Editing a minibinder against a Streptomyces NAD(P)-dependent oxidoreductase

The target is an NAD(P)-dependent oxidoreductase from an unclassified Streptomyces.

Target sequence: MQPFFDVIGSRTWRLGERPEQTNIVKILGNHLIACAIQSLGEAVSLAEGAGVDSGQFVELLTSTLFPGAVYAGYGSMIAERRYQPAGFTTILGRKDLHLALDAATDHDTPLPIGQLLHAVFDQAIADGHGADDWAVIAEQQPRRPPTAKDRDRGIGQPG

Starting binder: GTYYEAISFEDAIIETDEDGYATLYVDGEEVDVDLKLNEDDGDFDAVFYDENGELQEGTLAPMAPMRLSPNTLRADAFLFSERPLPQ

Folding the sequences together gives this model.
Amino acid sequence: MQPFFDVIGSRTWRLGERPEQTNIVKILGNHLIACAIQSLGEAVSLAEGAGVDSGQFVELLTSTLFPGAVYAGYGSMIAERRYQPAGFTTILGRKDLHLALDAATDHDTPLPIGQLLHAVFDQAIADGHGADDWAVIAEQQPRRPPTAKDRDRGIGQPG
Amino acid sequence: GTYYEAISFEDAIIETDEDGYATLYVDGEEVDVDLKLNEDDGDFDAVFYDENGELQEGTLAPMAPMRLSPNTLRADAFLFSERPLPQ
Repeated sequence: MQPFFDVIGSRTWRLGERPEQTNIVKILGNHLIACAIQSLGEAVSLAEGAGVDSGQFVELLTSTLFPGAVYAGYGSMIAERRYQPAGFTTILGRKDLHLALDAATDHDTPLPIGQLLHAVFDQAIADGHGADDWAVIAEQQPRRPPTAKDRDRGIGQPG
Repeated sequence: GTYYEAISFEDAIIETDEDGYATLYVDGEEVDVDLKLNEDDGDFDAVFYDENGELQEGTLAPMAPMRLSPNTLRADAFLFSERPLPQ
């Protein structure tokens, strides 16, 4: 068993002395991830519409241009249409988006993509996806026809 | 008190039981920290001993966690914040 202070001490960035500085880094990190999810959803949708296999498309990009956990993890979830169990729920994602938009107002620093995502998260929750992983916002894009596995997961069923 | 902020780029595994208590593994080795899931934000309340042997509280917030199973998350990055304990 290794001490916790050894783990954090070797991997620490001092972000600031006030809690709001730590909180802003957290909500901006999650904002960037939400942007990545939305852009992945758009790209996968267009690739599928053009006849490109989405699993192969995601594997290509995350083996070359985007090897990090965000693109690989959420890309595979979107390609497989796998949104349960949630790593981070849509409800929590919308909460963090609201915090980012509030901070943007407080600092007179606009987040145009954040404004777009607000409507996307509202729709996902209205569609009953609040407890799904927030990658489920990708399902608002046109997708390949659902497979039997997708239907077993509740994907592609009428509202 | 002093606030710590941490970003870890390490393959970390968090295993959470039915009551929300969790175990952290880094590099396959268990870490000496008591974790409790806060379902309101998906973060973990952390209790640990500092390098002086004194009990501290904090928050461990996974960023971009990947759910491997109902009980298991993987995270390559997270924030840590320490809050001063009441006097």

All structures and outcomes here are predictions from a structural model, plausible but not verified by experiment.

Trial 1 makes the edit D41E in a loop of the starting binder, where the aspartate only grazes target F88, L92 and K95. The variant underperforms in silico, so the starting design remains the template, meaning the best design so far. The glutamate keeps the charge and adds just a methylene, but this variant cannot be placed reliably on the target, so its contacts offer no explanation.

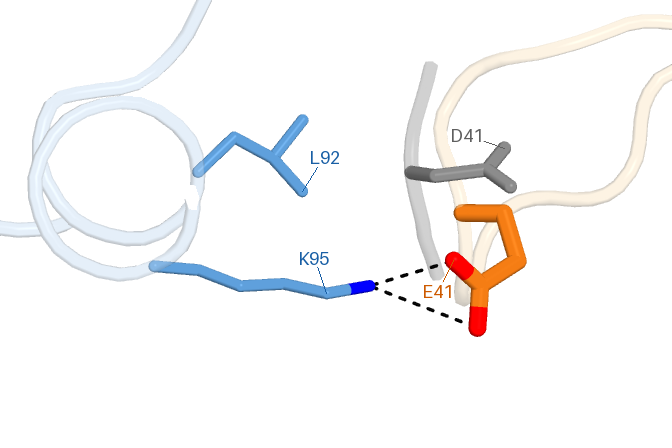
D41E, with the old side chain in gray, the new one in orange, and target L92 and K95 in blue. In every panel, a dashed line is a polar contact in that particular model; the text follows the consensus of the predictions, so the two can differ.

Trial 2 is M63H, at a loop position where the methionine rests against G29 in a target helix. This design is predicted to bind far better and becomes the template. The histidine keeps the G29 contact and also reaches target I33. Glycine leaves a shallow spot on a helix surface, which a flat ring probably covers better than a flexible chain does. Contacts also change farther away, with binder Y3 meeting target R14, for example, so the benefit may not be entirely local.

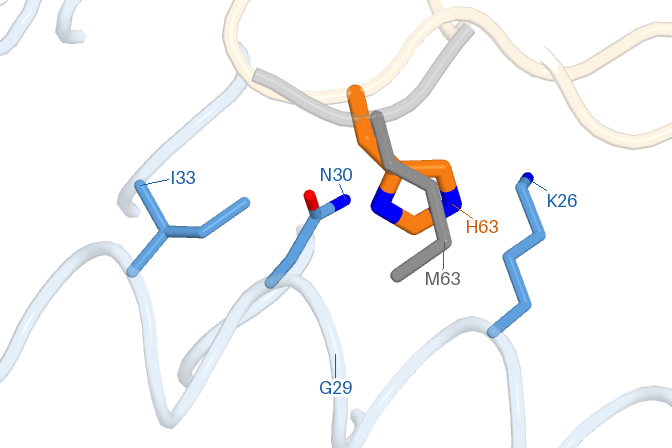
M63H beside target K26, G29, N30 and I33.

Trial 3 tests S8Y in the binder's first strand. The serine pairs backbone to backbone with target R11 and makes further hydrogen bonds to the R11 backbone and to target W13. Tyrosine outperforms it in silico and is carried forward alongside H63. The backbone pairing survives, while the other hydrogen bonds give way to packing against R11 and W13. These target side chains project from the same face of a strand, and a broad ring likely makes better use of that surface than a small serine.

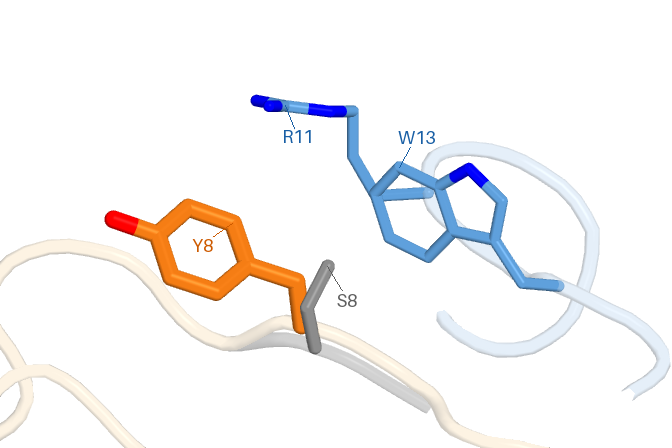
S8Y with target R11 and W13.

Trial 4, A64M, changes a loop alanine that sits against target helix residues V70 and Y74. Predicted binding is far worse, and the alanine stays. The methionine still touches both and adds target A69, but binder M66 loses its contact with Y74. The longer side chain may crowd a spot that alanine already fills, at its neighbor's expense.

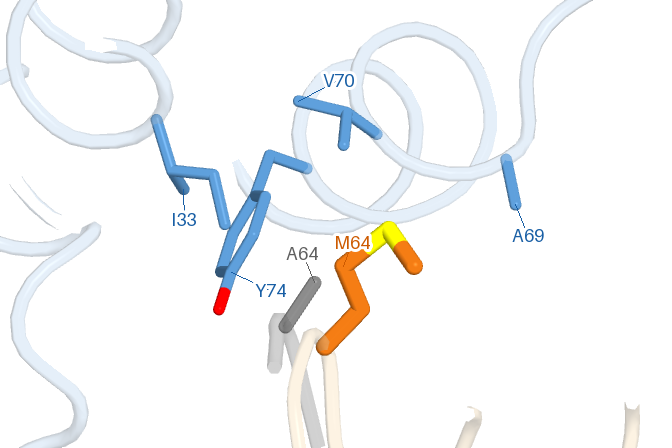
A64M among target I33, A69, V70 and Y74.

In trial 5 the edit is I7T, at a first-strand isoleucine that contacts target F4, I8 and T12. The result is on par with the template in silico, and the edit is not kept. Threonine stays against F4, gives up I8 and forms a hydrogen bond to T12. That polar interaction may roughly repay the lost hydrophobic contact.

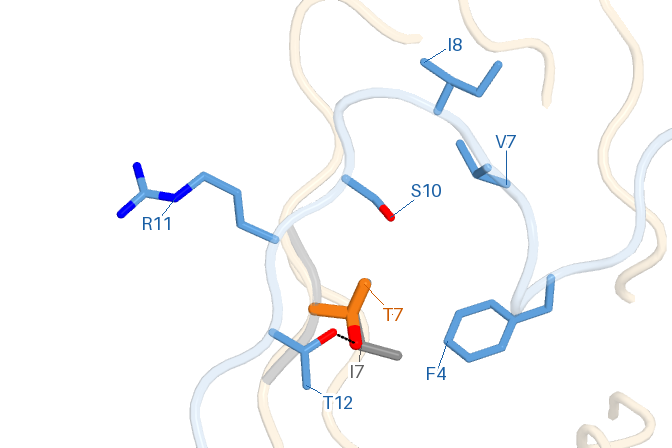
I7T with nearby target residues, including F4, I8 and T12.

Trial 6 introduces P65N where a loop proline lies against target G87 and F88. Predicted binding hardly moves, so the template keeps proline. Asparagine remains in contact with G87 and hydrogen-bonds to its backbone but leaves F88, while binder A64 trades target Y74 for A69. The gains and losses appear to cancel.

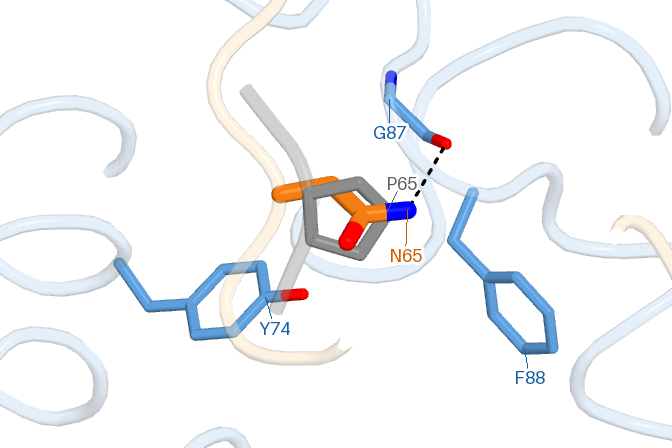
P65N near target Y74, G87 and F88.

Trial 7, I7L, returns to the isoleucine that touches target F4, I8 and T12. The design is predicted to bind about as well as the template, which is unchanged. Leucine reaches the same residues, suggesting that an aliphatic side chain of this size fits whichever way it branches.

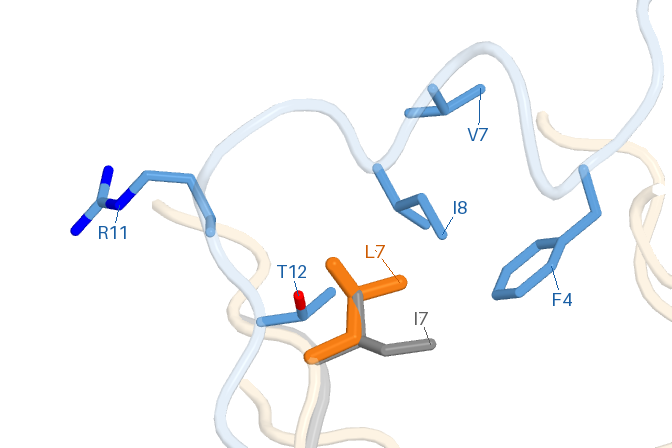
I7L among target F4, V7, I8, R11 and T12.

Trial 8 is E10V, in a loop where the glutamate has only marginal contact with target R11. It underperforms in silico and is dropped. Valine merely brushes target G9, and binder Y8 and H63 lose their packing against target R11 and G29, respectively. The glutamate may offer a loose electrostatic attraction to the arginine, whereas valine finds little to bury itself against.

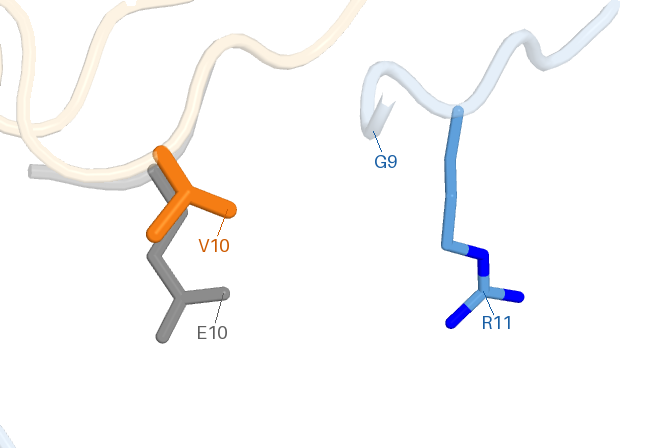
E10V with target G9 and R11.

Trial 9 makes D40E at a loop residue whose backbone hydrogen-bonds to target K95. There is no appreciable change in predicted binding, and D40 stays. Glutamate makes the same bond, which makes sense for an interaction that uses the main chain and need not depend on side-chain length.

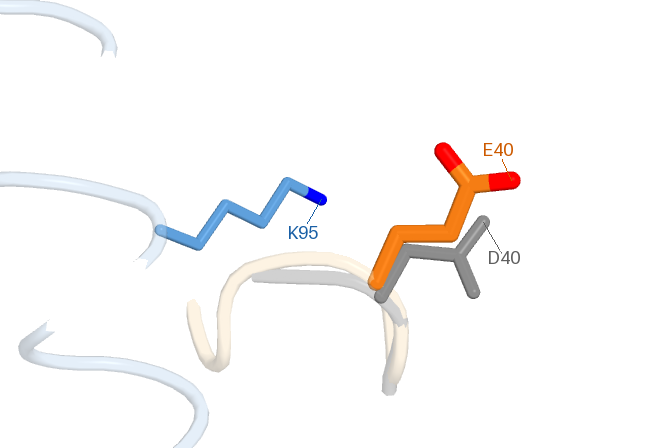
D40E beside target K95.

Trial 10 tests E39V in the same loop, where the glutamate just skims target L92. The variant ties with the template in silico and is not adopted. Valine is no more engaged with L92, so the position is probably too peripheral for a hydrophobic side chain to pay off.

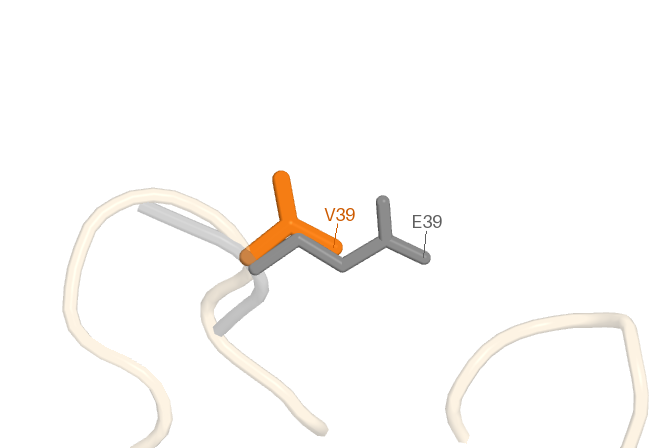
E39V, with no target residue near enough to be drawn.

Trial 11, E5N, replaces a first-strand glutamate lying against target T12. This one is predicted to bind worse, and E5 is retained. Asparagine still touches T12, and the contact that disappears is a distant one, between binder M66 and target Y74. The local contacts do not explain the result, though the lost charge or asparagine's low preference for strands could contribute.

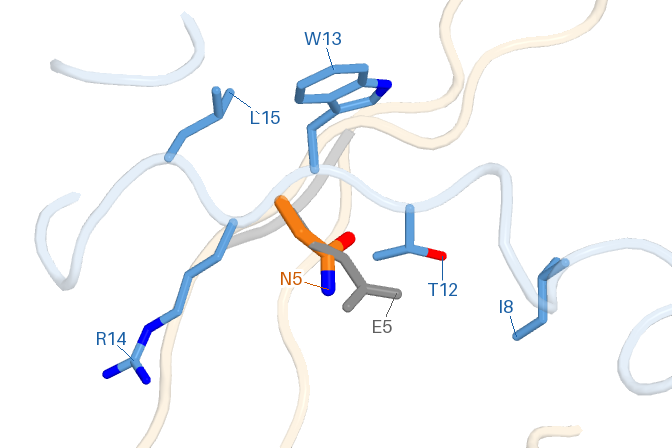
E5N alongside target I8, T12, W13, R14 and L15.

Trial 12 is H63F, at the loop histidine that covers target G29 and I33. Phenylalanine outperforms it in silico, giving a new template with Y8 and F63. The ring keeps both contacts and extends to target K26 and N30. From methionine to histidine to phenylalanine, predicted binding improves as more of this helix face is covered, which suggests that the patch suits a broad, flat ring and does not need histidine's polar nitrogens.

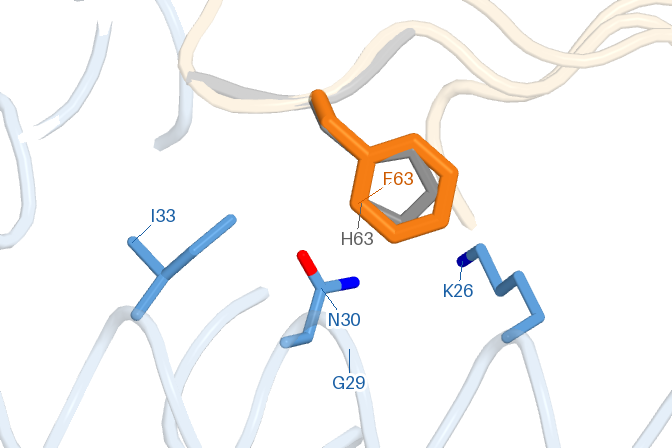
H63F beside target K26, G29, N30 and I33.

In trial 13, P65Y replaces the loop proline next to target G87 and F88. The design underperforms the template in silico and is set aside. Tyrosine reaches no new partner, and contacts along the first strand rearrange, with binder I7 losing target F4 and I8 while gaining F5. Since asparagine is tolerated here on the earlier template, tyrosine's bulk is a likelier cause than the loss of proline's rigidity.

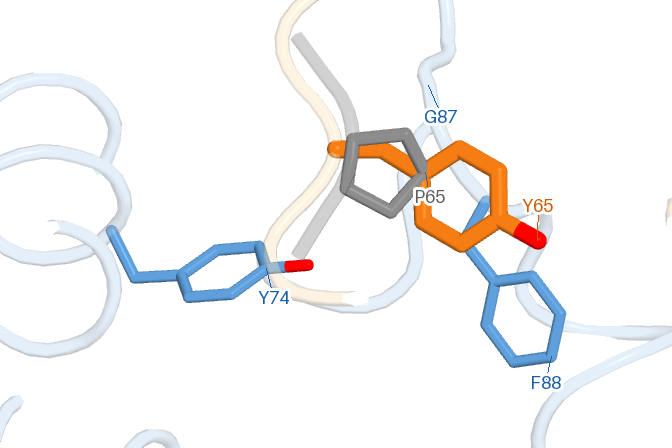
P65Y near target Y74, G87 and F88.

Trial 14, Y8F, removes the hydroxyl from the strand tyrosine that pairs with the backbone of target R11 and lies against R11 and W13. Predicted binding falls sharply, so tyrosine stays. Phenylalanine makes only glancing contact with either residue, the backbone pairing is gone, and binder I7 loses target F4. Serine and tyrosine both carry a hydroxyl and both keep the pairing, so a polar group may help seat this part of the strand, although no specific hydrogen bond is seen for the tyrosine hydroxyl.

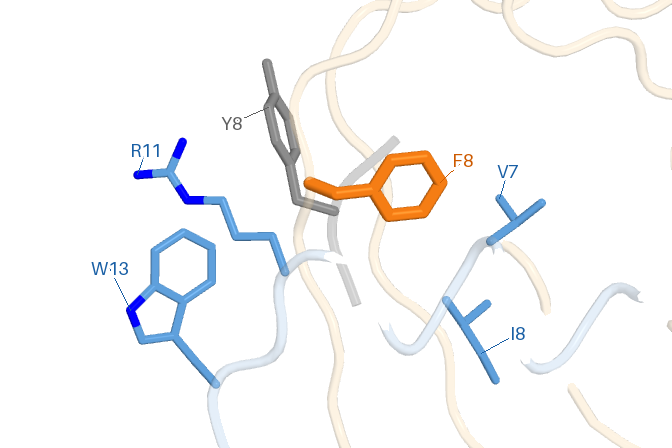
Y8F with target V7, I8, R11 and W13.

Trial 15 makes E51D in a loop where the glutamate leans on target F5. The variant is predicted to bind far worse and is discarded. Aspartate scarcely reaches F5, and binder I7 and F9 both lose target F4. The charge is the same, so reach is the likely issue: glutamate's extra methylene can lie against an aromatic ring.

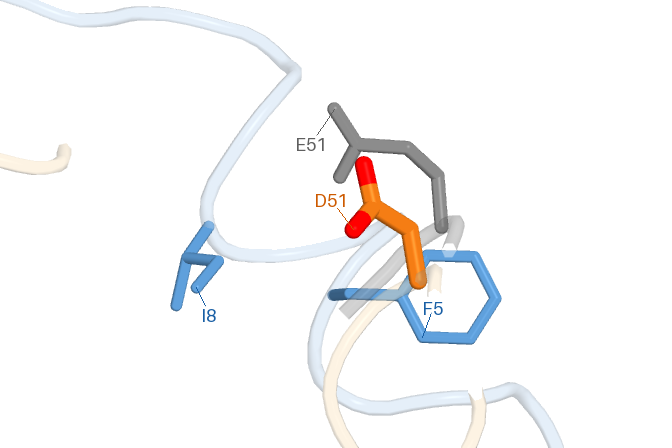
E51D near target F5 and I8.

Trial 16 tests Y3F early in the first strand, where the tyrosine rests on target R14. It underperforms in silico, and Y3 is kept. Phenylalanine holds on to R14 and adds target G16, but along the strand binder Y4, I7 and Y8 lose their packing against target T22, I8 and R11, respectively. Removing the hydroxyl may change how the strand sits, and the contacts gained elsewhere apparently do not compensate.

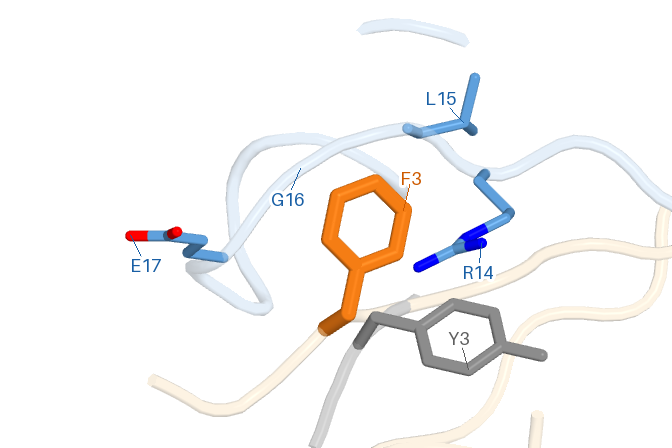
Y3F alongside target R14, L15, G16 and E17.

Trial 17 is I7W, again at the strand isoleucine contacting target F4, I8 and T12. It underperforms by a wide margin in silico and is not kept. Tryptophan touches the same residues, but binder A6 moves its packing from target L15 to W13, and binder F63 loses target N30. With threonine and leucine both tolerated earlier, the likely problem is size, as the indole may force the surrounding interface to adjust.

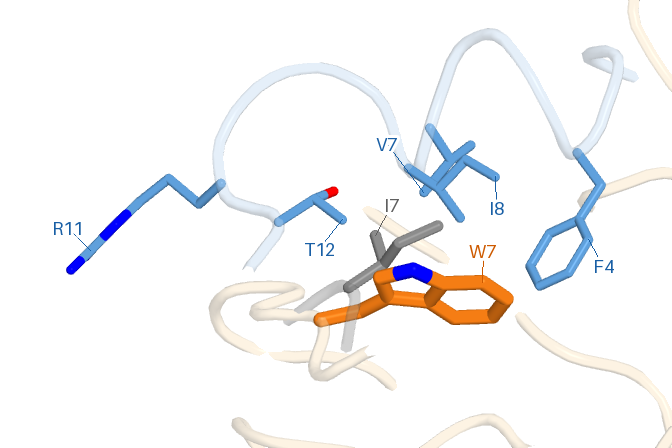
I7W among target F4, V7, I8, R11 and T12.

Trial 18, R83E, reverses a charge in a strand near the binder's C terminus, where the arginine has no consistent contact with the target. Predicted binding is far worse, and the template stands. Glutamate finds no lasting partner either, yet the binder shifts on the target: binder E30 loses target M1 and Q2, while binder E5 gains a salt bridge to target R14. No direct contact explains this, though an effect on the binder's fold or overall electrostatics is possible.

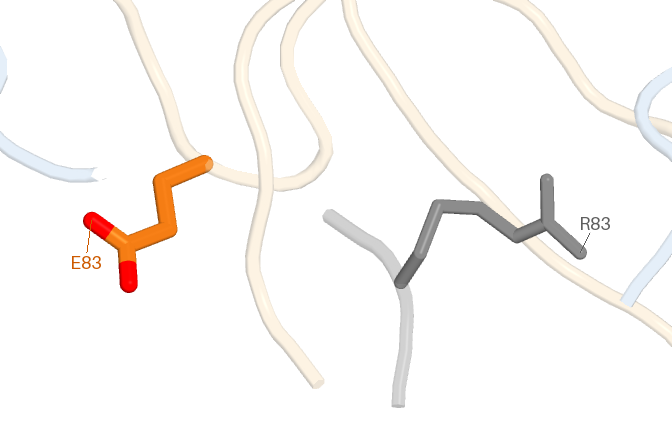
R83E, with the old binder superimposed on the new pose and no target residue near enough to be drawn.

The best design overall is the template from trial 12, which carries S8Y/M63F and is predicted to bind far better than the starting binder, with a confidently modelled interface.

Final binder: GTYYEAIYFEDAIIETDEDGYATLYVDGEEVDVDLKLNEDDGDFDAVFYDENGELQEGTLAPFAPMRLSPNTLRADAFLFSERPLPQ

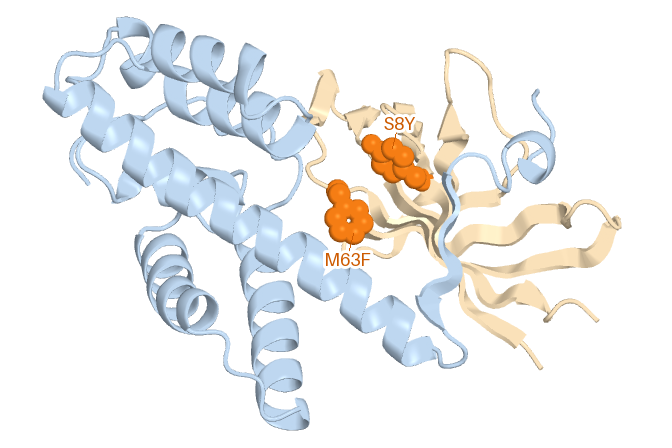
The final complex, with the target in pale blue, the binder in pale orange and the side chains changed by S8Y/M63F as orange spheres.

For this target, the predictions favor a binder whose first strand pairs with the target's R11 to G16 strand, through the backbones of binder Y4, A6 and Y8. Along that binder strand they favor tyrosine over phenylalanine at positions 3 and 8, glutamate over asparagine at 5, and a medium-sized side chain such as isoleucine, leucine or threonine at 7. Nearby, binder I7, F9, V31, F48 and L79 form a hydrophobic cluster around target F4, and binder E51 has the length to reach target F5.

Against the target's helices, the predictions favor a flat, nonpolar ring at binder position 63 to cover target G29 and its neighbors, followed by a small alanine at 64 and proline or asparagine at 65. Binder M66 and F80 add hydrophobic contacts and binder D43 forms a salt bridge with target K26, though none of these is tested by an edit.

The changes to avoid, going by the predictions, are extra bulk at binder positions 7, 64 and 65, removal of the hydroxyl at 3 or 8, and shortening of E51. Binder positions 39 and 40 tolerate the edits tried, but E10, D41 and R83 fare better than their replacements, so a residue with little target contact is not necessarily free to change.